# Side-chain swaps in a minibinder against QslA

The binder covered a largely helical, hydrophobic surface, edged with charged residues, on a LasR-specific antiactivator QslA domain-containing protein from Gammaproteobacteria.

Target sequence: MTLRNGVPSMTKDEKEKTHVDAIIERYKDLMVEIPPADRQPGLSLLWPVPAQPAIDKGVRQAENWLADQIEGQLWTAFAFGRDSLPTPMQKTAFEVAFLTRLQQRLVAARRSG

Starting 94-residue minibinder: HLTPKQKKDLDDLKALLKKPKKYQKLQKRNFRKLAKIEDENPGISPEEGMAILAAQNGGAFMSPSDLEKVPEDEEEEENNFSEEELEDFLRSIR

Folding the sequences together gives this model.
């Protein structure tokens, strides 16, 4: 909702967001979901093949590294988790999910300061 | 200790972490393309729309390298992290 005085209630950006939300609902069965974390919004991704298990693995691997339950460096957790998946589309889903979860935690850390 | 591949993976991961909204921008761009595809092909099924979108993207759909082709929006650069902020964050969480 726009809070500016005297401005129409729906800007170009708000109209475009409403249109995108309609497409998201129409394509919901062709999407994978990265859950929200740390009060940062989740992300729904258009994906041409079923990849939710790879998404979930990416989120889980990032959280396990953050919780110090995976020994070693961040890149090790990223690369080994990605390389455990059989197809390029699943590897990419893992990568995006892993990075998105880290970014959610990064943004949350900045806002808490 | 790091192989060339491992170092490249680390560098790529750091670069992407500095720009937390790039995936959101790429996905928003894909939804805009899909809306246009539906306008140009009334009644198209979601599966058909996805196939057309994938073909337009050259087969790649959501890879980290696709983020290099997403236009930068200067208003959103305030959410980017400096190298120091990223390194401080990575150290503080482990």
């Amino acid at each position: 909702m726009t809070l500016r005085n005297g401005v129409p209630s729906m800007t170009k950006d708000e109209k475009e967001k409403t249109h995108v939300d309609a497409i998201i609902e129409r394509y919901k069965d062709l999407m994978v979901e990265i859950p929200p974390a740390d009060r940062q919004p989740g992300l729904s991704l258009l994906w041409p093949v079923p990849a939710q298990p790879a998404i979930d693995k990416g989120v889980r691997q990032a959280e396990n590294w953050l919780a110090d339950q995976i020994e070693g460096q961040l890149w090790t957790a990223f690369a080994f988790g990605r390389d455990s998946l059989p197809t390029p589309m699943q590897k990419t889903a893992f990568e995006v999910a892993f990075l998105t979860r880290l970014q959610q935690r990064l943004v949350a850390a900045r806002r808490s300061g | 200790h790091l192989t060339p591949k491992q170092k490249k993976d680390l560098d790529d991961l750091k670069a992407l972490l500095k720009k937390p909204k790039k995936y959101q921008k790429l996905q928003k761009r894909n939804f805009r393309k899909l809306a246009k595809i539906e306008d140009e092909n009334p009644g198209i099924s979601p599966e058909e729309g996805m196939a057309i979108l994938a073909a337009q993207n050259g087969g790649a759909f959501m890879s980290p390298s696709d983020l290099e082709k997403v236009p930068e929006d200067e208003e959103e650069e305030e959410n980017n992290f400096s190298e120091e902020e990223l390194e401080d964050f990575l150290r503080s969480i482990r």

All structures and binding changes were computed with a predictive model, not measured in the lab. Each round tested one swap against the reference, the best design so far, and only predicted improvements were carried forward.

## Round 1: D9A

Binder D9, in the first helix, formed a salt bridge with target R82. The D9A variant was predicted to bind about as well as the reference. Alanine touched target W65, and binder K5 paired with target D68, so the original bridge seemed dispensable.

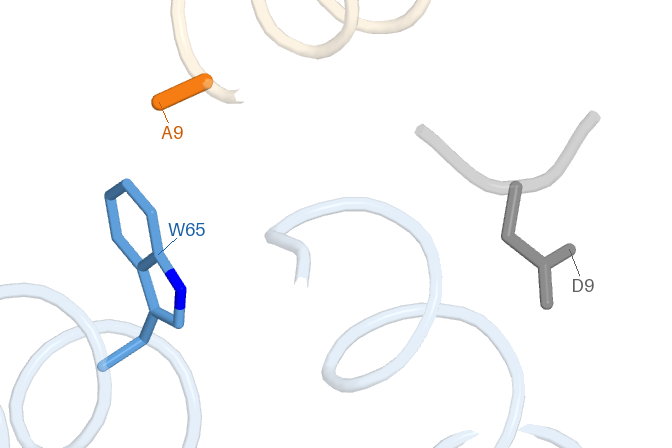
D9A near target W65, with the old side chain gray, the new one orange and target residues blue. Only one of the repeated predictions is pictured each time, with dashes for its possible hydrogen bonds; the text goes by what most predictions agree on, which may be fewer bonds.

## Round 2: L2Y

Binder L2, in the N-terminal loop, rested against target W75. With L2Y, predicted binding stayed put. Tyrosine found no lasting partner, suggesting that this end of the chain contributed little.

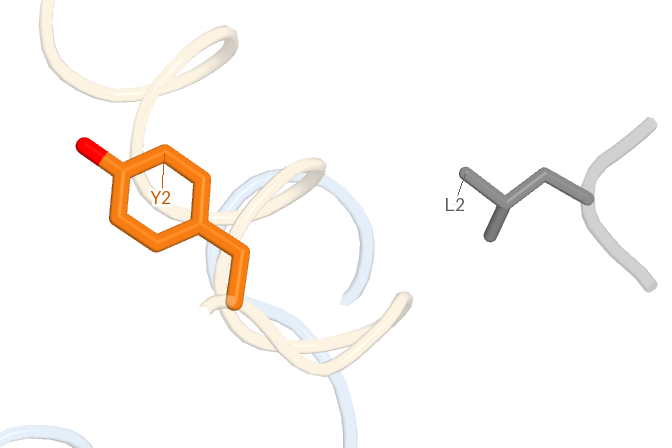
L2Y, with no target residue close enough to be drawn.

## Round 3: F89W

Binder F89, in the fourth helix, lay against target R105, L106 and A109. When F89W was applied, modelled binding went down. Tryptophan kept target L106 but otherwise turned to W65, L66 and L102. The larger ring may have fitted the original site poorly.

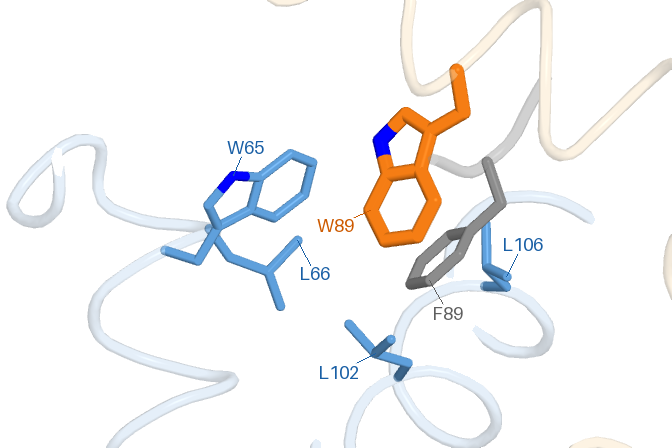
F89W with target W65, L66, L102 and L106.

## Round 4: F31H

Binder F31, in the first helix, nestled among target V20, I23, I24, M31 and L46. Predicted affinity following F31H was maintained. Histidine retained only target L46, while binder Y23 gained a hydrogen bond to target E95. That may have compensated for a smaller, more polar ring in a greasy pocket.

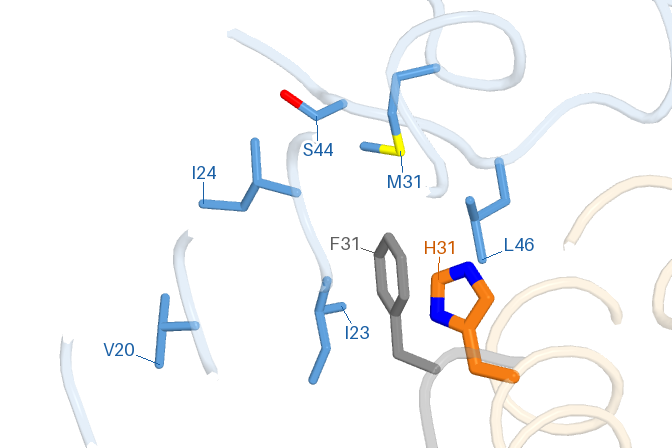
F31H with target V20, I23, I24, M31, S44 and L46.

## Round 5: E38W

Binder E38, late in the first helix, made a salt bridge with target R26 and both touched and hydrogen-bonded to Y27. E38W brought no change in predicted binding. The pose shifted, and tryptophan met target Y27, L30, L46 and P48. Binder D39 took over the bridge to R26, which probably helped offset the lost acid.

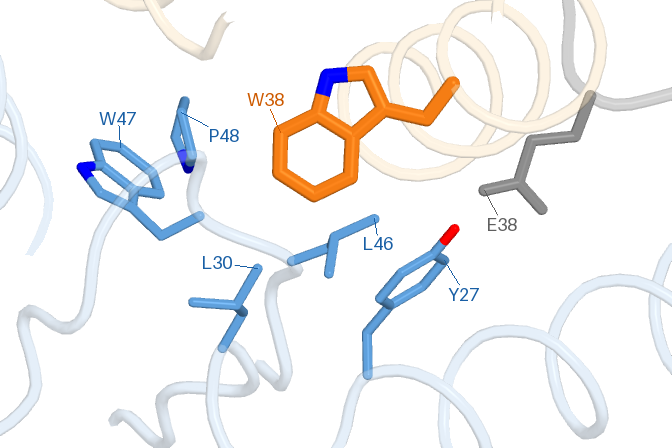
E38W with target Y27, L30, L46, W47 and P48.

## Round 6: Y23F

Binder Y23, midway along the first helix, leaned on target V96 and L99. The Y23F variant was predicted to bind far less avidly than the reference. Phenylalanine touched target L43 and V96. The missing hydroxyl had bonded to target E95 in some other variants, but not in the reference, so the contacts did not fully explain the drop.

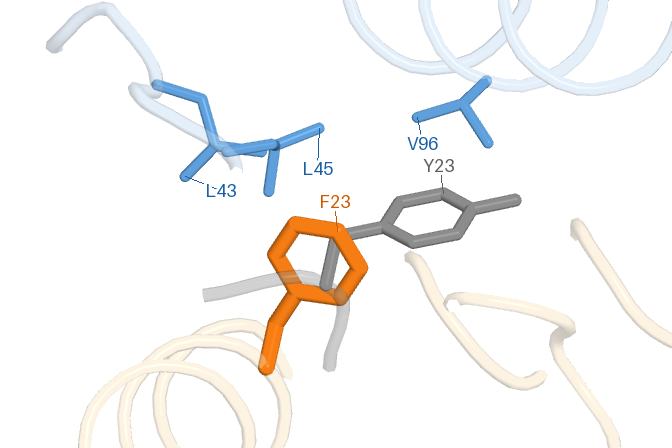
Y23F with target L43, L45 and V96.

## Round 7: L16F

Binder L16, in the first helix, touched target L99, and its backbone hydrogen-bonded to Q103. With L16F, computed binding held steady. The ring reached target L74, W75, F78, F98 and L99. This hydrophobic patch apparently had room for it, but more contact brought no advantage.

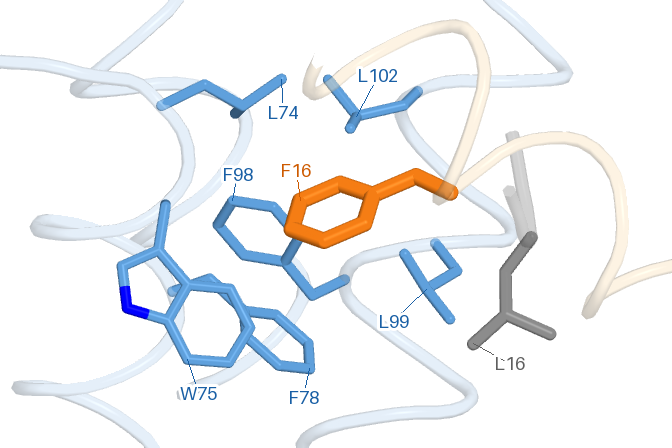
L16F with target L74, W75, F78, F98, L99 and L102.

## Round 8: L34A

Binder L34, in the first helix, sat between target I23, Y27 and L46. When L34A was applied, predicted binding fell sharply. The model could no longer place the binder reliably. Alanine's methyl group was probably too short to fill this hydrophobic space.

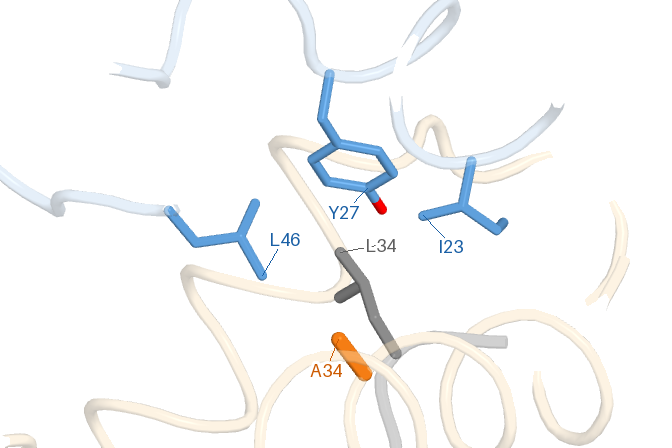
L34A laid onto the earlier pose, with target I23, Y27 and L46.

## Round 9: E38I

This swap returned to binder E38, the partner of target R26 and Y27. Modelled affinity following E38I decreased greatly. Isoleucine still touched both, but its side chain could form neither a salt bridge nor a hydrogen bond. It seemingly lacked tryptophan's compensating reach.

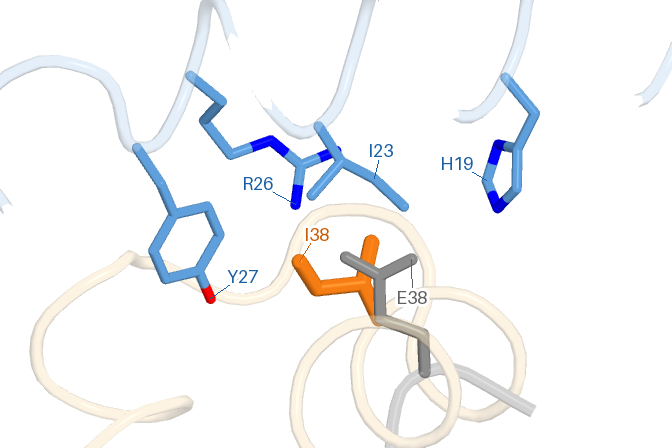
E38I with target H19, I23, R26 and Y27.

## Round 10: K5V

Binder K5, early in the first helix, sat near the like charge of target R82. K5V made no difference to predicted binding. Valine touched target E71, while binder R94 lost its bridge to target D68. Any relief from repulsion was apparently small or offset.

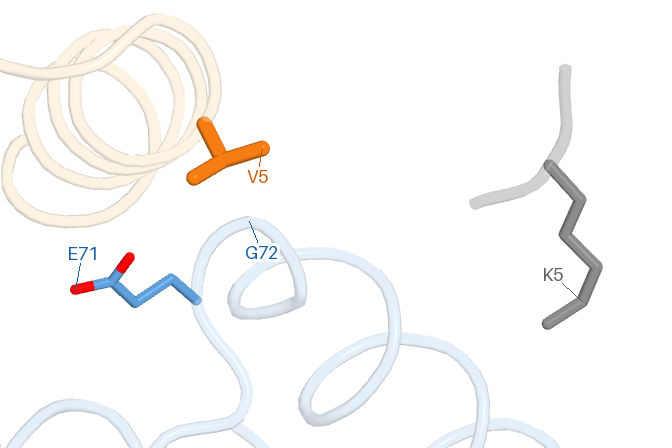
K5V with target E71 and G72.

## Round 11: F89Y

Binder F89, lying against target R105, L106 and A109, next received a hydroxyl. The F89Y variant was expected to bind less avidly than the reference. Tyrosine kept target L106 and A109 but lost R105. Like tryptophan, it may have been too large or too polar here.

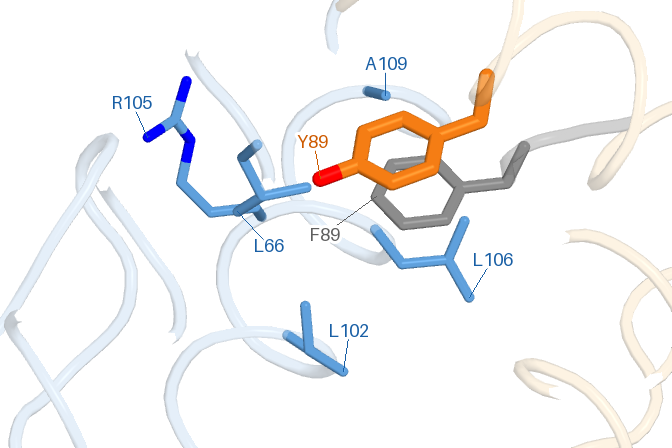
F89Y with target L66, L102, R105, L106 and A109.

## Round 12: P46N

Binder P46, in the second helix, rested on target Y27. With P46N, predicted binding went down steeply. No dependable binding arrangement emerged. Proline's rigid, nonpolar ring may have both shaped the helix and suited the aromatic neighbor better than asparagine could.

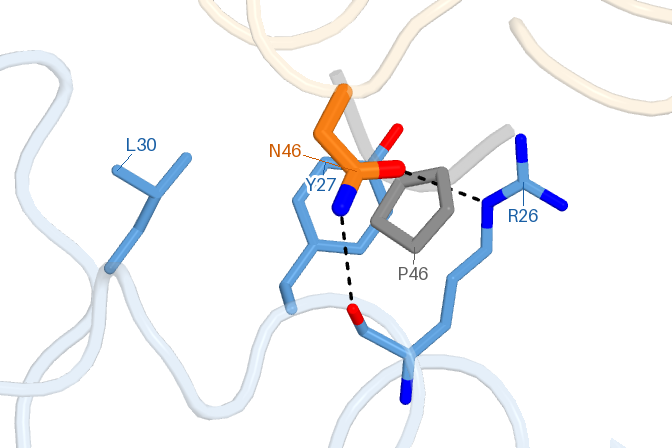
P46N with target R26, Y27 and L30.

## Round 13: M50P

Binder M50, also in the second helix, reached target Y27, L30, L46, W47 and P48. When M50P was applied, computed binding dropped a long way. The binder's placement became uncertain. Proline lacks methionine's reach and a backbone amide hydrogen, so it probably cost both packing and helix stability.

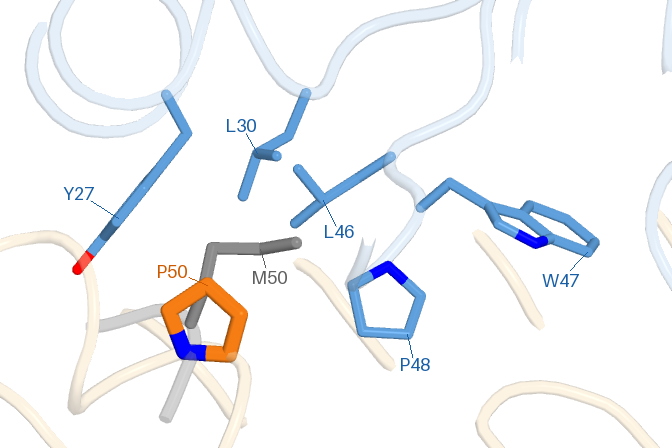
M50P with target Y27, L30, L46, W47 and P48.

## Round 14: D9K

This swap reversed the charge of binder D9, the salt-bridge partner of target R82. Predicted affinity following D9K decreased sharply. The model found no trustworthy pose. Since alanine had been tolerated, the likely trouble was the added positive charge near R82, or lysine's length.

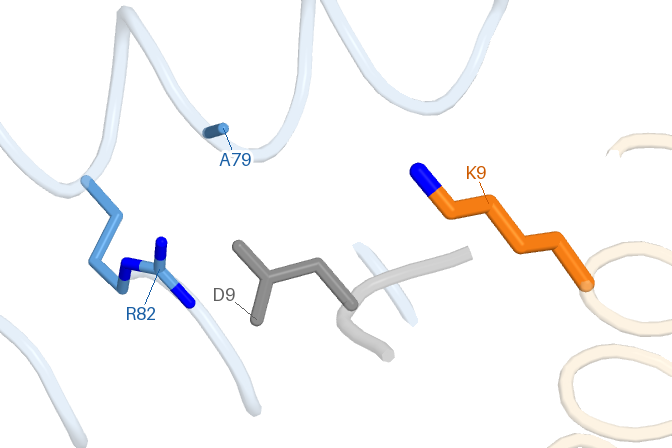
D9K laid onto the earlier pose, with target A79 and R82.

## Round 15: R94Q

Binder R94, the C-terminal residue, hydrogen-bonded to the backbone of target W65, I70 and G72, touched W65, and formed a salt bridge with D68. R94Q gave a better predicted binder and became the reference. Glutamine made no persistent contact, but binder D9 now touched target L74, and binder K19 paired with target E95. Releasing the tail may have let the first helix settle more favorably.

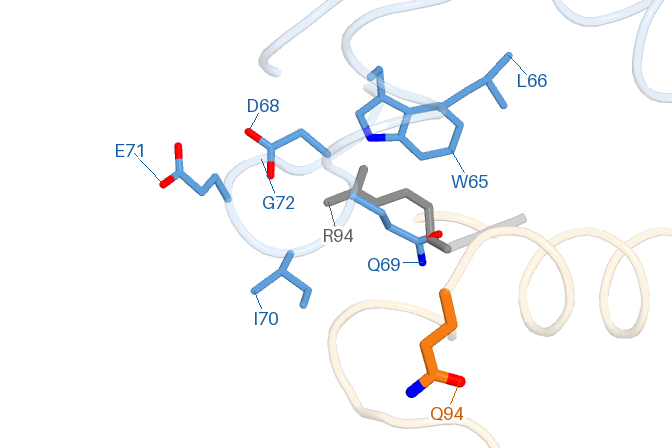
R94Q with target W65, D68, I70, G72 and their neighbors.

## Round 16: P20L

In the new reference, binder P20, within the first helix, touched target L99. The P20L variant was predicted to bind more avidly, and it was carried forward with R94Q. Leucine spanned target L99, T100 and Q103. It probably filled the space better, and restoring a backbone amide hydrogen may have steadied the helix.

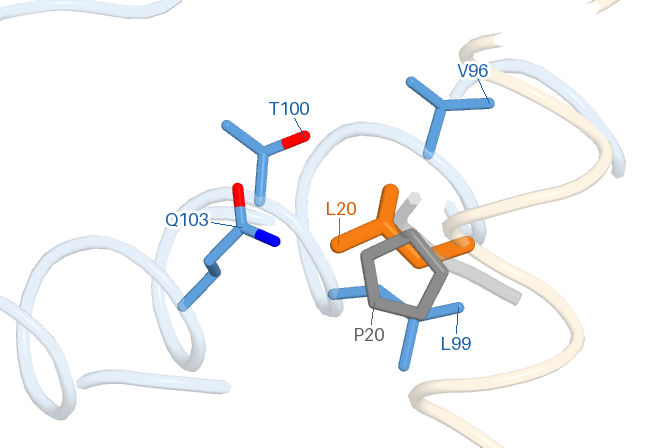
P20L with target V96, L99, T100 and Q103.

## Round 17: E38D

Binder E38 still touched target R26 and Y27 through its salt bridge and hydrogen bond. With E38D, modelled binding stayed level, and glutamate was retained. Aspartate preserved both polar links and also met target I23, suggesting that the acid mattered more than its exact length.

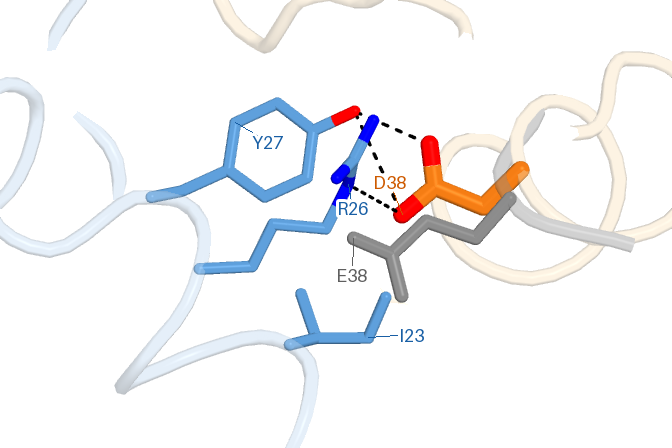
E38D with target I23, R26 and Y27.

## Round 18: F61L

Binder F61, in a loop, touched target P48 in the reference. When F61L was applied, predicted binding went up, and the swap was kept. Leucine contacted both target W47 and P48, while binder Y23 also reached W47 and binder Q27 regained target L46. The smaller side chain may have let the binder sit closer to this target loop.

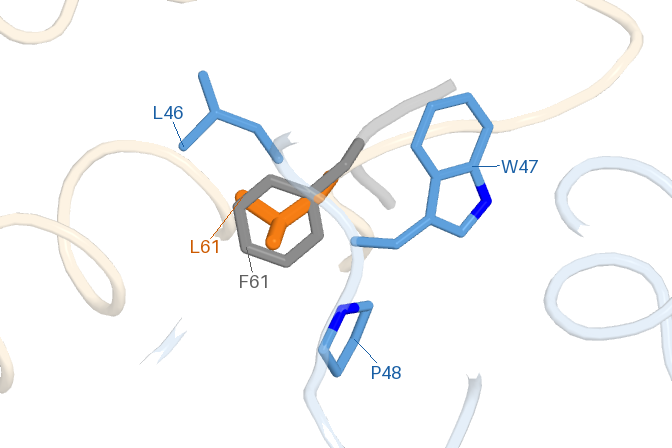
F61L with target L46, W47 and P48.

## The design with R94Q, P20L and F61L

The best design combined these swaps. It was predicted to bind far better than the starting binder, with a confidently modelled interface.

Final sequence: HLTPKQKKDLDDLKALLKKLKKYQKLQKRNFRKLAKIEDENPGISPEEGMAILAAQNGGALMSPSDLEKVPEDEEEEENNFSEEELEDFLRSIQ

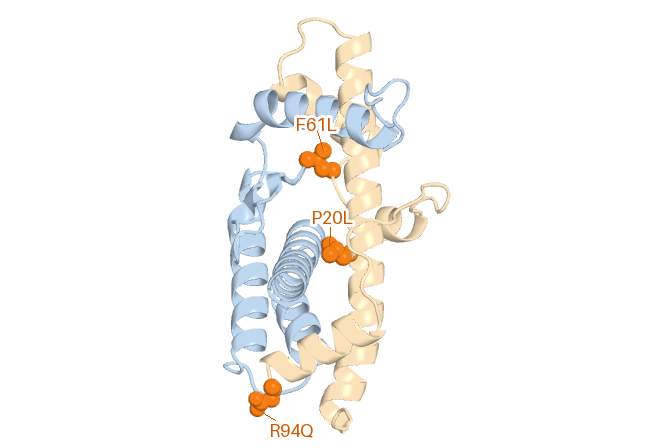
The final complex, with the target pale blue, the binder pale orange and side chains that differ from the start as orange spheres.

## What this target wants from a binder

The predictions favored hydrophobic cover around target I23, Y27, L30 and L46, supplied by binder L34, P46 and M50. They also favored leucine at binder position 20 against target L99, T100 and Q103, leucine at 61 against W47 and P48, and phenylalanine at 89 beside L106 and A109.

Among polar groups, the model preferred tyrosine to phenylalanine at binder position 23, where the final hydroxyl bonded to target E95. Either acid suited binder position 38, facing target R26 and Y27, and tryptophan was tolerated there with a shifted pose. At binder position 94, glutamine was favored over a well-connected arginine, so contacts alone were a poor guide. Binder positions 2, 5, 16 and 31 tolerated the swaps tried.

The predictions argued against lysine at binder position 9, alanine at 34, isoleucine at 38, asparagine at 46, proline at 50, and tyrosine or tryptophan at 89.